The target was a putative beta-lactamase-inhibitor-like, PepSY-like domain-containing protein from Chitinophagaceae. Its site brought together the end of a helix, nearby strands and loops, with aromatic side chains among polar and charged ones.

Target sequence: MKYVFSFVLSFIVVSFSAKAQQLFSVPDIVKQTFDKQYPDAQDLKWTNGLDNHAVRFTLGERKLKANYAPKGDWISTEEQVKMETLPEVVQEGFKNSKYKDWAVKDVVAVTKPRENANEYFIIVQKSAINKKKLVFDVKGRLYEELISL

Starting binder, a 125-residue nanobody: QVQLQESGGGTVQPGGSLKLSCSAAPESFSSIYNMGWFRQAPGQEREFVAGINLNLGITYYADSVKGRFTISRDNAMNAVYLQMNSVKAEDTAVYYCAAATEYITVRKAENVDYWGQGTQVTVSS

Computed backbone of the complex, before any changes:
């Protein structure tokens, strides 16, 4: 009986469905890099684009998002944090800004491969439709102000 | 060339506690992304114990020590610590500080760039 290809084709179709899902998902090198960086991560939610792959995850109560290039290079890891955990110079930079009396809605620490490129986001709100993302560098300098939706 | 200075080894009774420390020079410490401990009992391969990501303070543990051991960092002292609680006879080993200059964890010995000289921990009655 030499129609094993028909039976193998049925198995191949099932295997193709599983492999096709793998081929249209996060690249293996990105998953491997993430697993090596954050082996205890839970609640994984991937977002895949043409030029990047991001994963939201938790470590206990910590809420994080790691960003990777398609070839697996780690770009950054963002973490929701409290204002008091930021470097003191960043806290002072905010207190000296024109936004010091706006309501603070969120604080994000952005860790990068080079520590001197780290960034800190402070999301502030004046009204329901007036929300800003403030970007601070490691020296506490506010160098970018973005409209936040 | 990173040189790791371990301390804190010794003899402890079963159920007792011991604290290990590992430090590096300030210049070396700033280039290290992950630190941790491995251990080696006689006739066995060196096995992972605990590690920490120095930038984010993320800790990770071997299943055999989870809940009993706690790794922490002190970036001001350029050091990491292993608090060993509820120790068991099978925790007897030489403990090696491990450091990596890559952002990859130290869960596998092949990812470790620098080793300490080792400190003996003995759990005995």
């Amino acid at each position: 009986m030499k129609y094993v290809f028909s039976f193998v084709l049925s198995f191949i179709v099932v295997s193709f469905s599983a492999k096709a899902q793998q081929l249209f998902s996060v690249p293996d090198i990105v998953k491997q890099t993430f697993d090596k960086q954050y082996p205890d991560a839970q609640d994984l939610k991937w977002t895949n684009g043409l030029d990047n792959h991001a994963v939201r995850f938790t470590l206990g109560e910590r809420k994080l998002k790691a960003n990777y290039a398609p070839k697996g290079d780690w770009i950054s890891t963002e973490e929701q944090v409290k204002m008091e955990t930021l470097p003191e110079v960043v806290q002072e930079g905010f207190k000296n800004s024109k936004y010091k009396d706006w309501a603070v809605k969120d604080v994000v620490a952005v860790t990068k491969p080079r520590e001197n490129a780290n960034e800190y986001f402070i999301i502030v709100q004046k009204s329901a439709i007036n929300k800003k993302k403030l970007v601070f560098d490691v020296k506490g300098r506010l160098y970018e102000e973005l409209i936040s939706l | 060339q990173v040189q790791l200075q371990e301390s804190g080894g010794g003899t402890v009774q079963p159920g007792g506690s011991l604290k290990l420390s590992c430090s590096a020079a300030p210049e070396s410490f700033s280039s290290i992304y992950n630190m941790g401990w491995f251990r080696q009992a006689p006739g066995q391969e060196r096995e992972f114990v605990a590690g920490i990501n120095l930038n984010l303070g993320i800790t990770y543990y071997a299943d055999s020590v989870k809940g009993r051991f706690t790794i922490s960092r002190d970036n001001a002292m350029n050091a990491v610590y292993l608090q060993m609680n509820s120790v068991k006879a099978e925790d007897t080993a030489v403990y090696y500080c491990a450091a990596a200059t890559e952002y990859i964890t130290v869960r596998k010995a092949e990812n470790v760039d620098y080793w300490g000289q080792g400190t003996q921990v003995t759990v005995s009655s």

All structures and binding outcomes here were predicted by computation, not measured. Residues are numbered sequentially along each chain, without an antibody numbering scheme.

At the start, the binder's CDR1 lay against target Pro113, and CDR2 met target Tyr38, Leu59, Arg62, Thr77 and Thr111. CDR3 followed the target's helix past Lys36 and Gln37 to Pro39 and Asp40, also touching target Trp74. Each variant was built on and compared with the current lead, the best design up to that point.

## Variant 1: Tyr103Phe

The Tyr103Phe swap greatly enhanced predicted affinity. In CDR3, tyrosine had rested against target Thr33, Gln37 and Trp74. Phenylalanine kept the latter two, reached target Thr111 and gained a backbone hydrogen bond to Gln37. Removing the hydroxyl probably let the ring settle better on this partly nonpolar patch. This variant became the current lead.

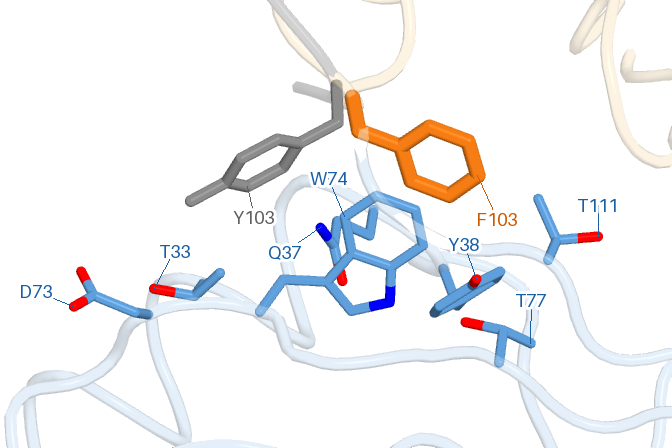
Tyr103Phe near target Gln37, Trp74 and Thr111, with the old side chain gray, the new one orange and target residues blue. Dashes in these pictures mark polar contacts in a single prediction; the text goes by what most predictions agree on, which may be fewer bonds.

## Variant 2: Thr105Ser and Arg107His

Together, Thr105Ser and Arg107His appeared inconsequential for modeled binding. Serine preserved CDR3's hydrogen bonds to the backbone of target Lys36. Histidine gave up a salt bridge with target Asp40, but it and binder Tyr60 now leaned on target Pro39, perhaps compensating. Neither swap was kept.

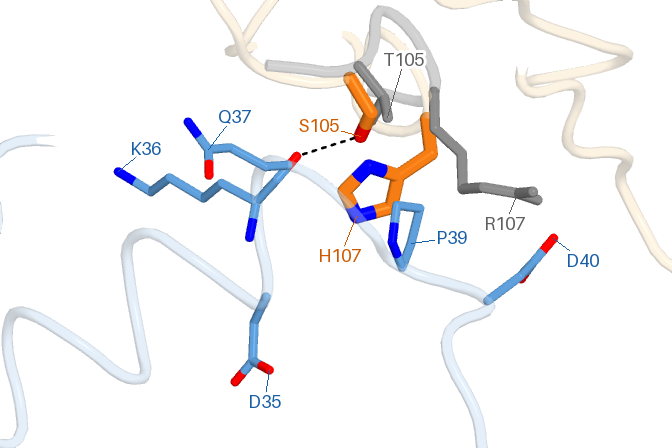
Thr105Ser and Arg107His beside target Lys36, Pro39 and Asp40.

## Variant 3: Ile104Val and Arg107His

Ile104Val with Arg107His left the nanobody a much weaker predicted binder. Valine still touched target Lys36, and histidine again traded target Asp40 for Pro39. Nearby, binder Phe103 met target Pro113 but lost its hydrogen bond to Gln37 and its contact with Thr111. Shortening residue 104 may have shifted CDR3, though that swap was never tested alone. The current lead stood.

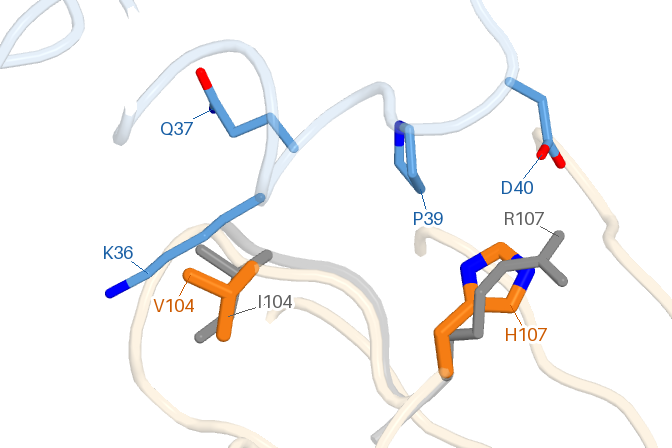
Ile104Val and Arg107His near target Lys36, Gln37, Pro39 and Asp40.

## Variant 4: Tyr33Leu and Phe103Leu

The Tyr33Leu and Phe103Leu swaps sharply reduced predicted affinity and were dropped. Tyr33, in the current lead's CDR1, lay against target Arg114 and hydrogen-bonded to its backbone, while binder Phe103 covered target Gln37 and Trp74. The variant could not be placed reliably on the target. Branched leucines may have been poor substitutes for one or both flat rings.

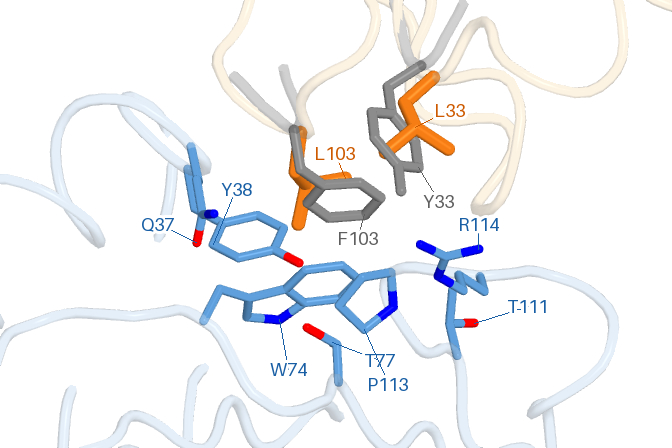
Tyr33Leu and Phe103Leu with target Gln37, Trp74, Pro113 and Arg114.

## Variant 5: Ile58Asp and Ile104Leu

Ile58Asp with Ile104Leu appeared highly detrimental to modeled binding, and neither was retained. Ile58 in CDR2 had nestled against target Tyr38 and Leu59, and Ile104 in CDR3 against target Lys36. No dependable bound arrangement emerged. A carboxylate beside nonpolar groups was plausibly costly, since it would shed water with little in return, but leucine's different branching could also have mattered.

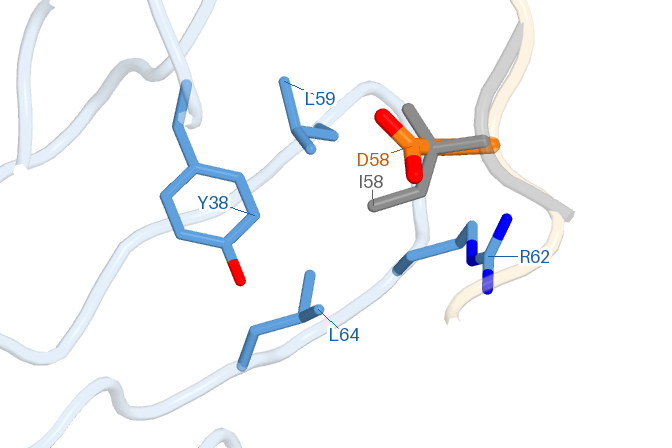
Ile58Asp, laid onto the earlier design's pose, near target Tyr38, Leu59, Arg62 and Leu64.

## Variant 6: Tyr60Ile

Tyr60Ile left the nanobody an about equally good binder in the prediction. This CDR2 tyrosine had only grazed target Asp40, whereas isoleucine sat against target Pro39. That nonpolar contact seemed too peripheral to matter, and the current lead kept tyrosine.

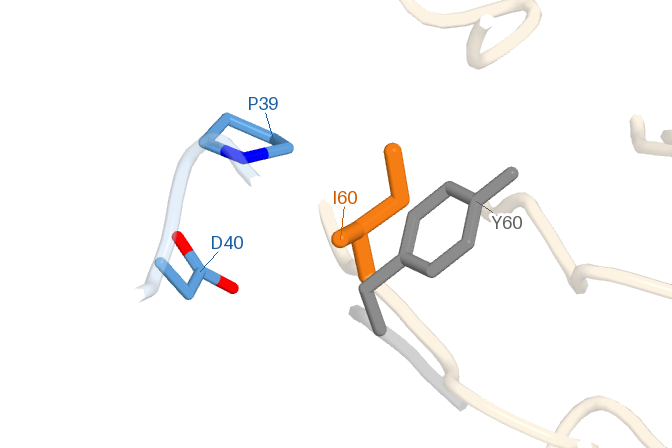
Tyr60Ile beside target Pro39 and Asp40.

## Variant 7: Leu56Ser and Ile104Leu

The Leu56Ser and Ile104Leu swaps greatly lowered computed affinity and were discarded. Leu56 in CDR2 had pressed against target Tyr38 while its backbone bonded to target Arg62. Small, polar serine would cover that ring poorly, and leucine might have disturbed residue 104's fit with target Lys36. With no trustworthy pose and neither swap isolated, the cause stayed open.

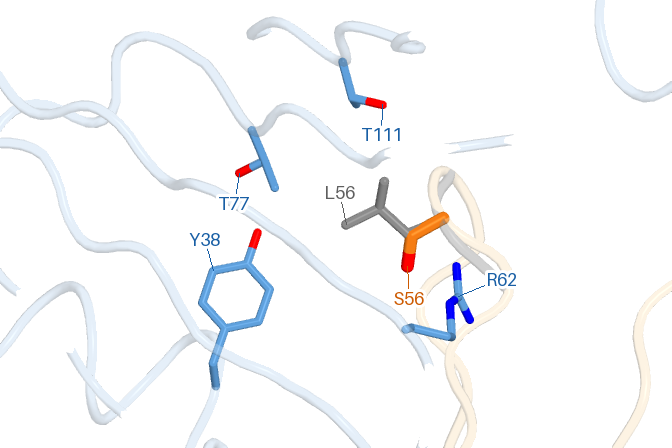
Leu56Ser, overlaid on the earlier design's pose, near target Tyr38, Arg62, Thr77 and Thr111.

## Variant 8: Gly57Val and Ile104Arg

Gly57Val with Ile104Arg appeared very damaging to predicted binding, so the current lead remained. Binder Gly57 had brushed target Arg62, and the variant found no convincing placement. Valine may have strained CDR2, since glycine permits unusual backbone angles, while arginine may have been repelled by target Lys36, which isoleucine had contacted.

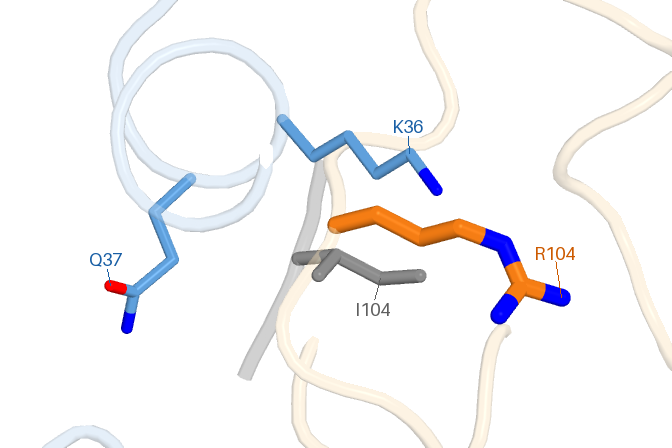
Ile104Arg beside target Lys36 and Gln37.

## Variant 9: Ser31Arg and Arg107His

Ser31Arg with Arg107His made the nanobody a stronger predicted binder, and both entered the current lead. Residue 31 in CDR1 kept its backbone hydrogen bond to target Arg114. Histidine lost the salt bridge to target Asp40 and only skimmed Pro39. These contacts did not explain the gain, but they suggested that the salt bridge was dispensable.

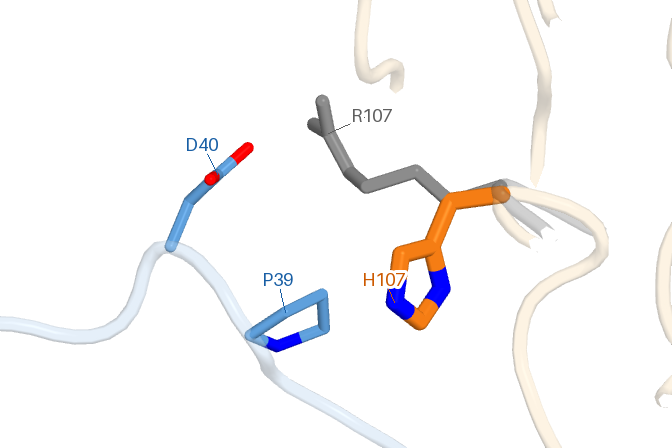
Arg107His near target Pro39 and Asp40.

## Variant 10: Phe103Ile

The Phe103Ile swap reduced expected affinity by a wide margin. Isoleucine still touched target Gln37 and Trp74 but lost the backbone hydrogen bond to Gln37. Binder Thr101 and Thr105 also lost hydrogen bonds, to target Arg114 and Lys36 respectively, and new CDR2 contacts with target Thr77 and Thr111 did not compensate. The flat ring probably helped seat CDR3 as a whole, and phenylalanine stayed.

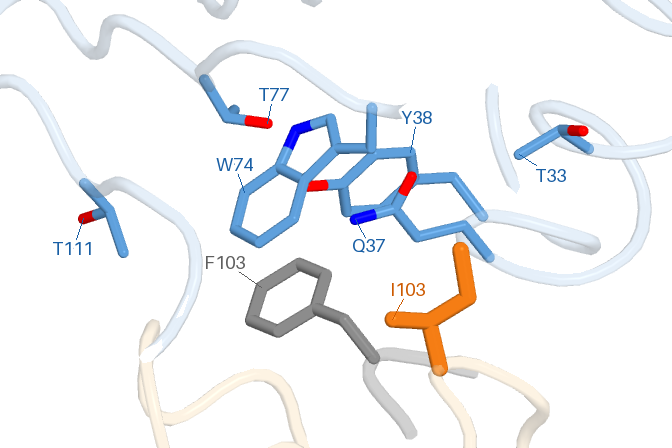
Phe103Ile among target Gln37, Tyr38, Trp74 and Thr111.

## Variant 11: Tyr33Trp and Thr105Ser

Tyr33Trp with Thr105Ser appeared to make little difference to computed binding. Tryptophan lost tyrosine's hydrogen bond to target Arg114 but stayed against that residue and reached target Trp74. Serine retained the bonds to target Lys36 but, lacking threonine's methyl, no longer touched Gln37. CDR2 also added contacts, so gains and losses may have balanced. The pair was not kept.

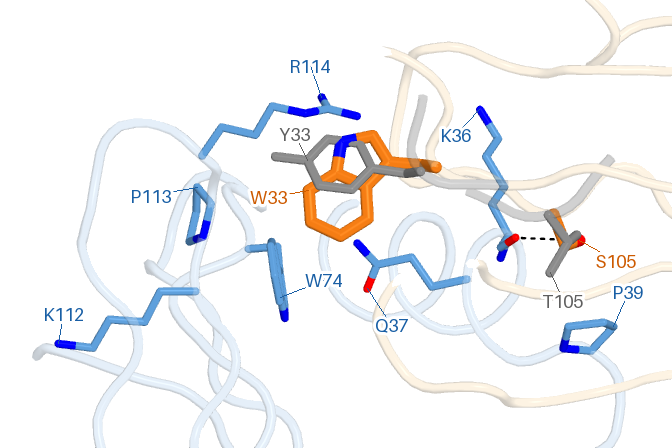
Tyr33Trp and Thr105Ser with target Lys36, Gln37, Trp74 and Arg114.

## Variant 12: Arg31Phe and Ile58Thr

Arg31Phe with Ile58Thr produced a far weaker predicted binder, which was set aside. Its position on the target was too uncertain to read new contacts. Smaller, more polar threonine may have covered target Tyr38 and Leu59 poorly, or phenylalanine may have unsettled CDR1's backbone bond to target Arg114.

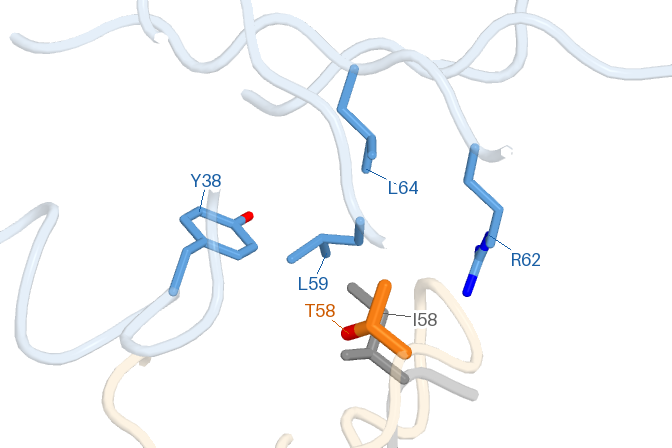
Ile58Thr near target Tyr38, Leu59, Arg62 and Leu64.

## Variant 13: Tyr60Ile

On the current lead, the Tyr60Ile swap was essentially neutral for predicted affinity. Isoleucine replaced tyrosine's glancing touch on target Asp40 with packing against both Pro39 and Asp40. Elsewhere, target Arg114 exchanged a backbone hydrogen bond from binder Thr101 for one from Ser30. Tyrosine was retained.

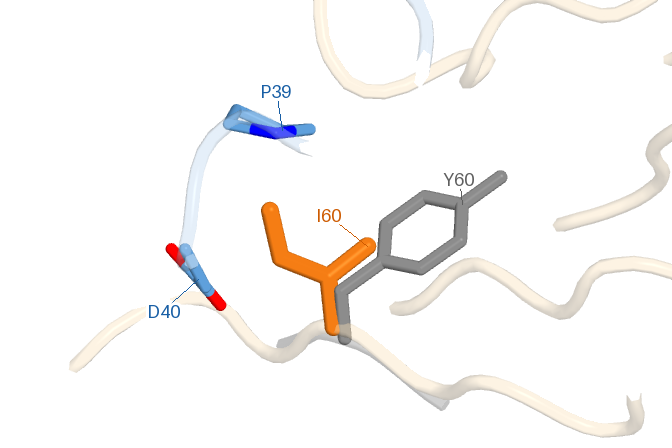
Tyr60Ile alongside target Pro39 and Asp40.

## Variant 14: Phe103Trp and Thr105Asn

Phe103Trp with Thr105Asn appeared strongly detrimental to modeled binding, and both were dropped. Tryptophan kept phenylalanine's contacts, reached target Thr111 and hydrogen-bonded to target Tyr38. However, binder Leu56 lost its packing against that tyrosine, and asparagine lost threonine's side-chain bond to target Lys36 and its contact with Gln37. The larger ring may have crowded CDR2, or asparagine may have fitted the helix end badly.

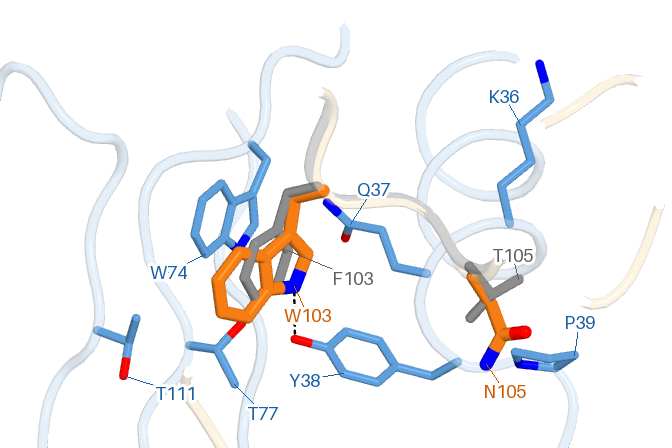
Phe103Trp and Thr105Asn near target Lys36, Gln37, Tyr38 and Trp74.

## Variant 15: Tyr33Trp and Asn55Ala

Tyr33Trp with Asn55Ala left the nanobody a stronger predicted binder and gave a new current lead. Tryptophan surrendered tyrosine's hydrogen bond but spread across target Trp74, Pro113 and Arg114, while binder Ser30 gained a backbone bond to Arg114. Residue 55 in CDR2 only grazed target Thr111 before and after. Broader ring packing or removal of the polar amide could have helped, but neither swap was tested alone.

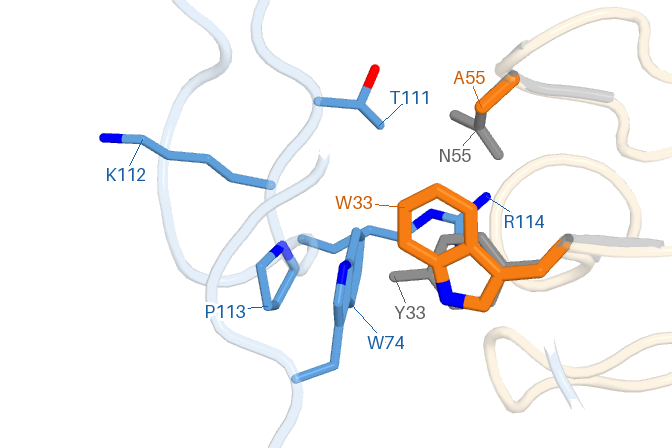
Tyr33Trp and Asn55Ala with target Trp74, Thr111, Pro113 and Arg114.

## Variant 16: Tyr60Ile

The Tyr60Ile swap left computed affinity about unchanged. Isoleucine again lay against target Pro39 and Asp40, where tyrosine had scarcely reached the aspartate. Extra contact at this edge apparently offered little, and the swap was not adopted.

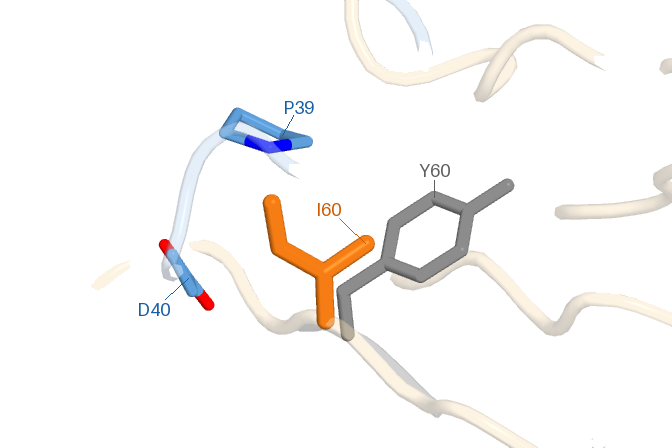
Tyr60Ile next to target Pro39 and Asp40.

## The resulting design

The best design was variant 15, carrying Ser31Arg, Tyr33Trp, Asn55Ala, Tyr103Phe and Arg107His. It was predicted to bind far better than the starting nanobody, with a confidently modeled interface.

Final sequence: QVQLQESGGGTVQPGGSLKLSCSAAPESFSRIWNMGWFRQAPGQEREFVAGINLALGITYYADSVKGRFTISRDNAMNAVYLQMNSVKAEDTAVYYCAAATEFITVHKAENVDYWGQGTQVTVSS

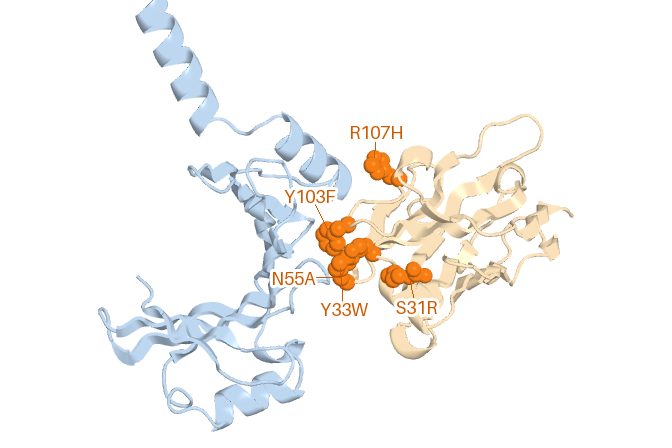
The whole final complex, with the target pale blue, the binder pale orange and side chains that differ from the start as orange spheres.

The predictions most clearly favored phenylalanine at binder position 103, against target Gln37 and Trp74, over both tyrosine and isoleucine. Beside it, they favored Ile104 against target Lys36 and a small hydroxyl-bearing residue at 105, threonine or serine, to bond with that lysine's backbone. In CDR2, nonpolar Leu56 and Ile58 covered target Tyr38, with glycine between them. CDR1 did best with an aromatic residue at 33 and backbone hydrogen bonds to target Arg114.

Binder position 60 tolerated either tyrosine or isoleucine, and position 107 needed no salt bridge. The changes to avoid were polar residues at 56 or 58, aliphatic replacements for the rings at 33 and 103, tryptophan at 103 paired with asparagine at 105, and even conservative changes to Ile104. Apart from Phe103Ile, these warnings came from paired swaps, so each residue's share of the predicted loss remained uncertain.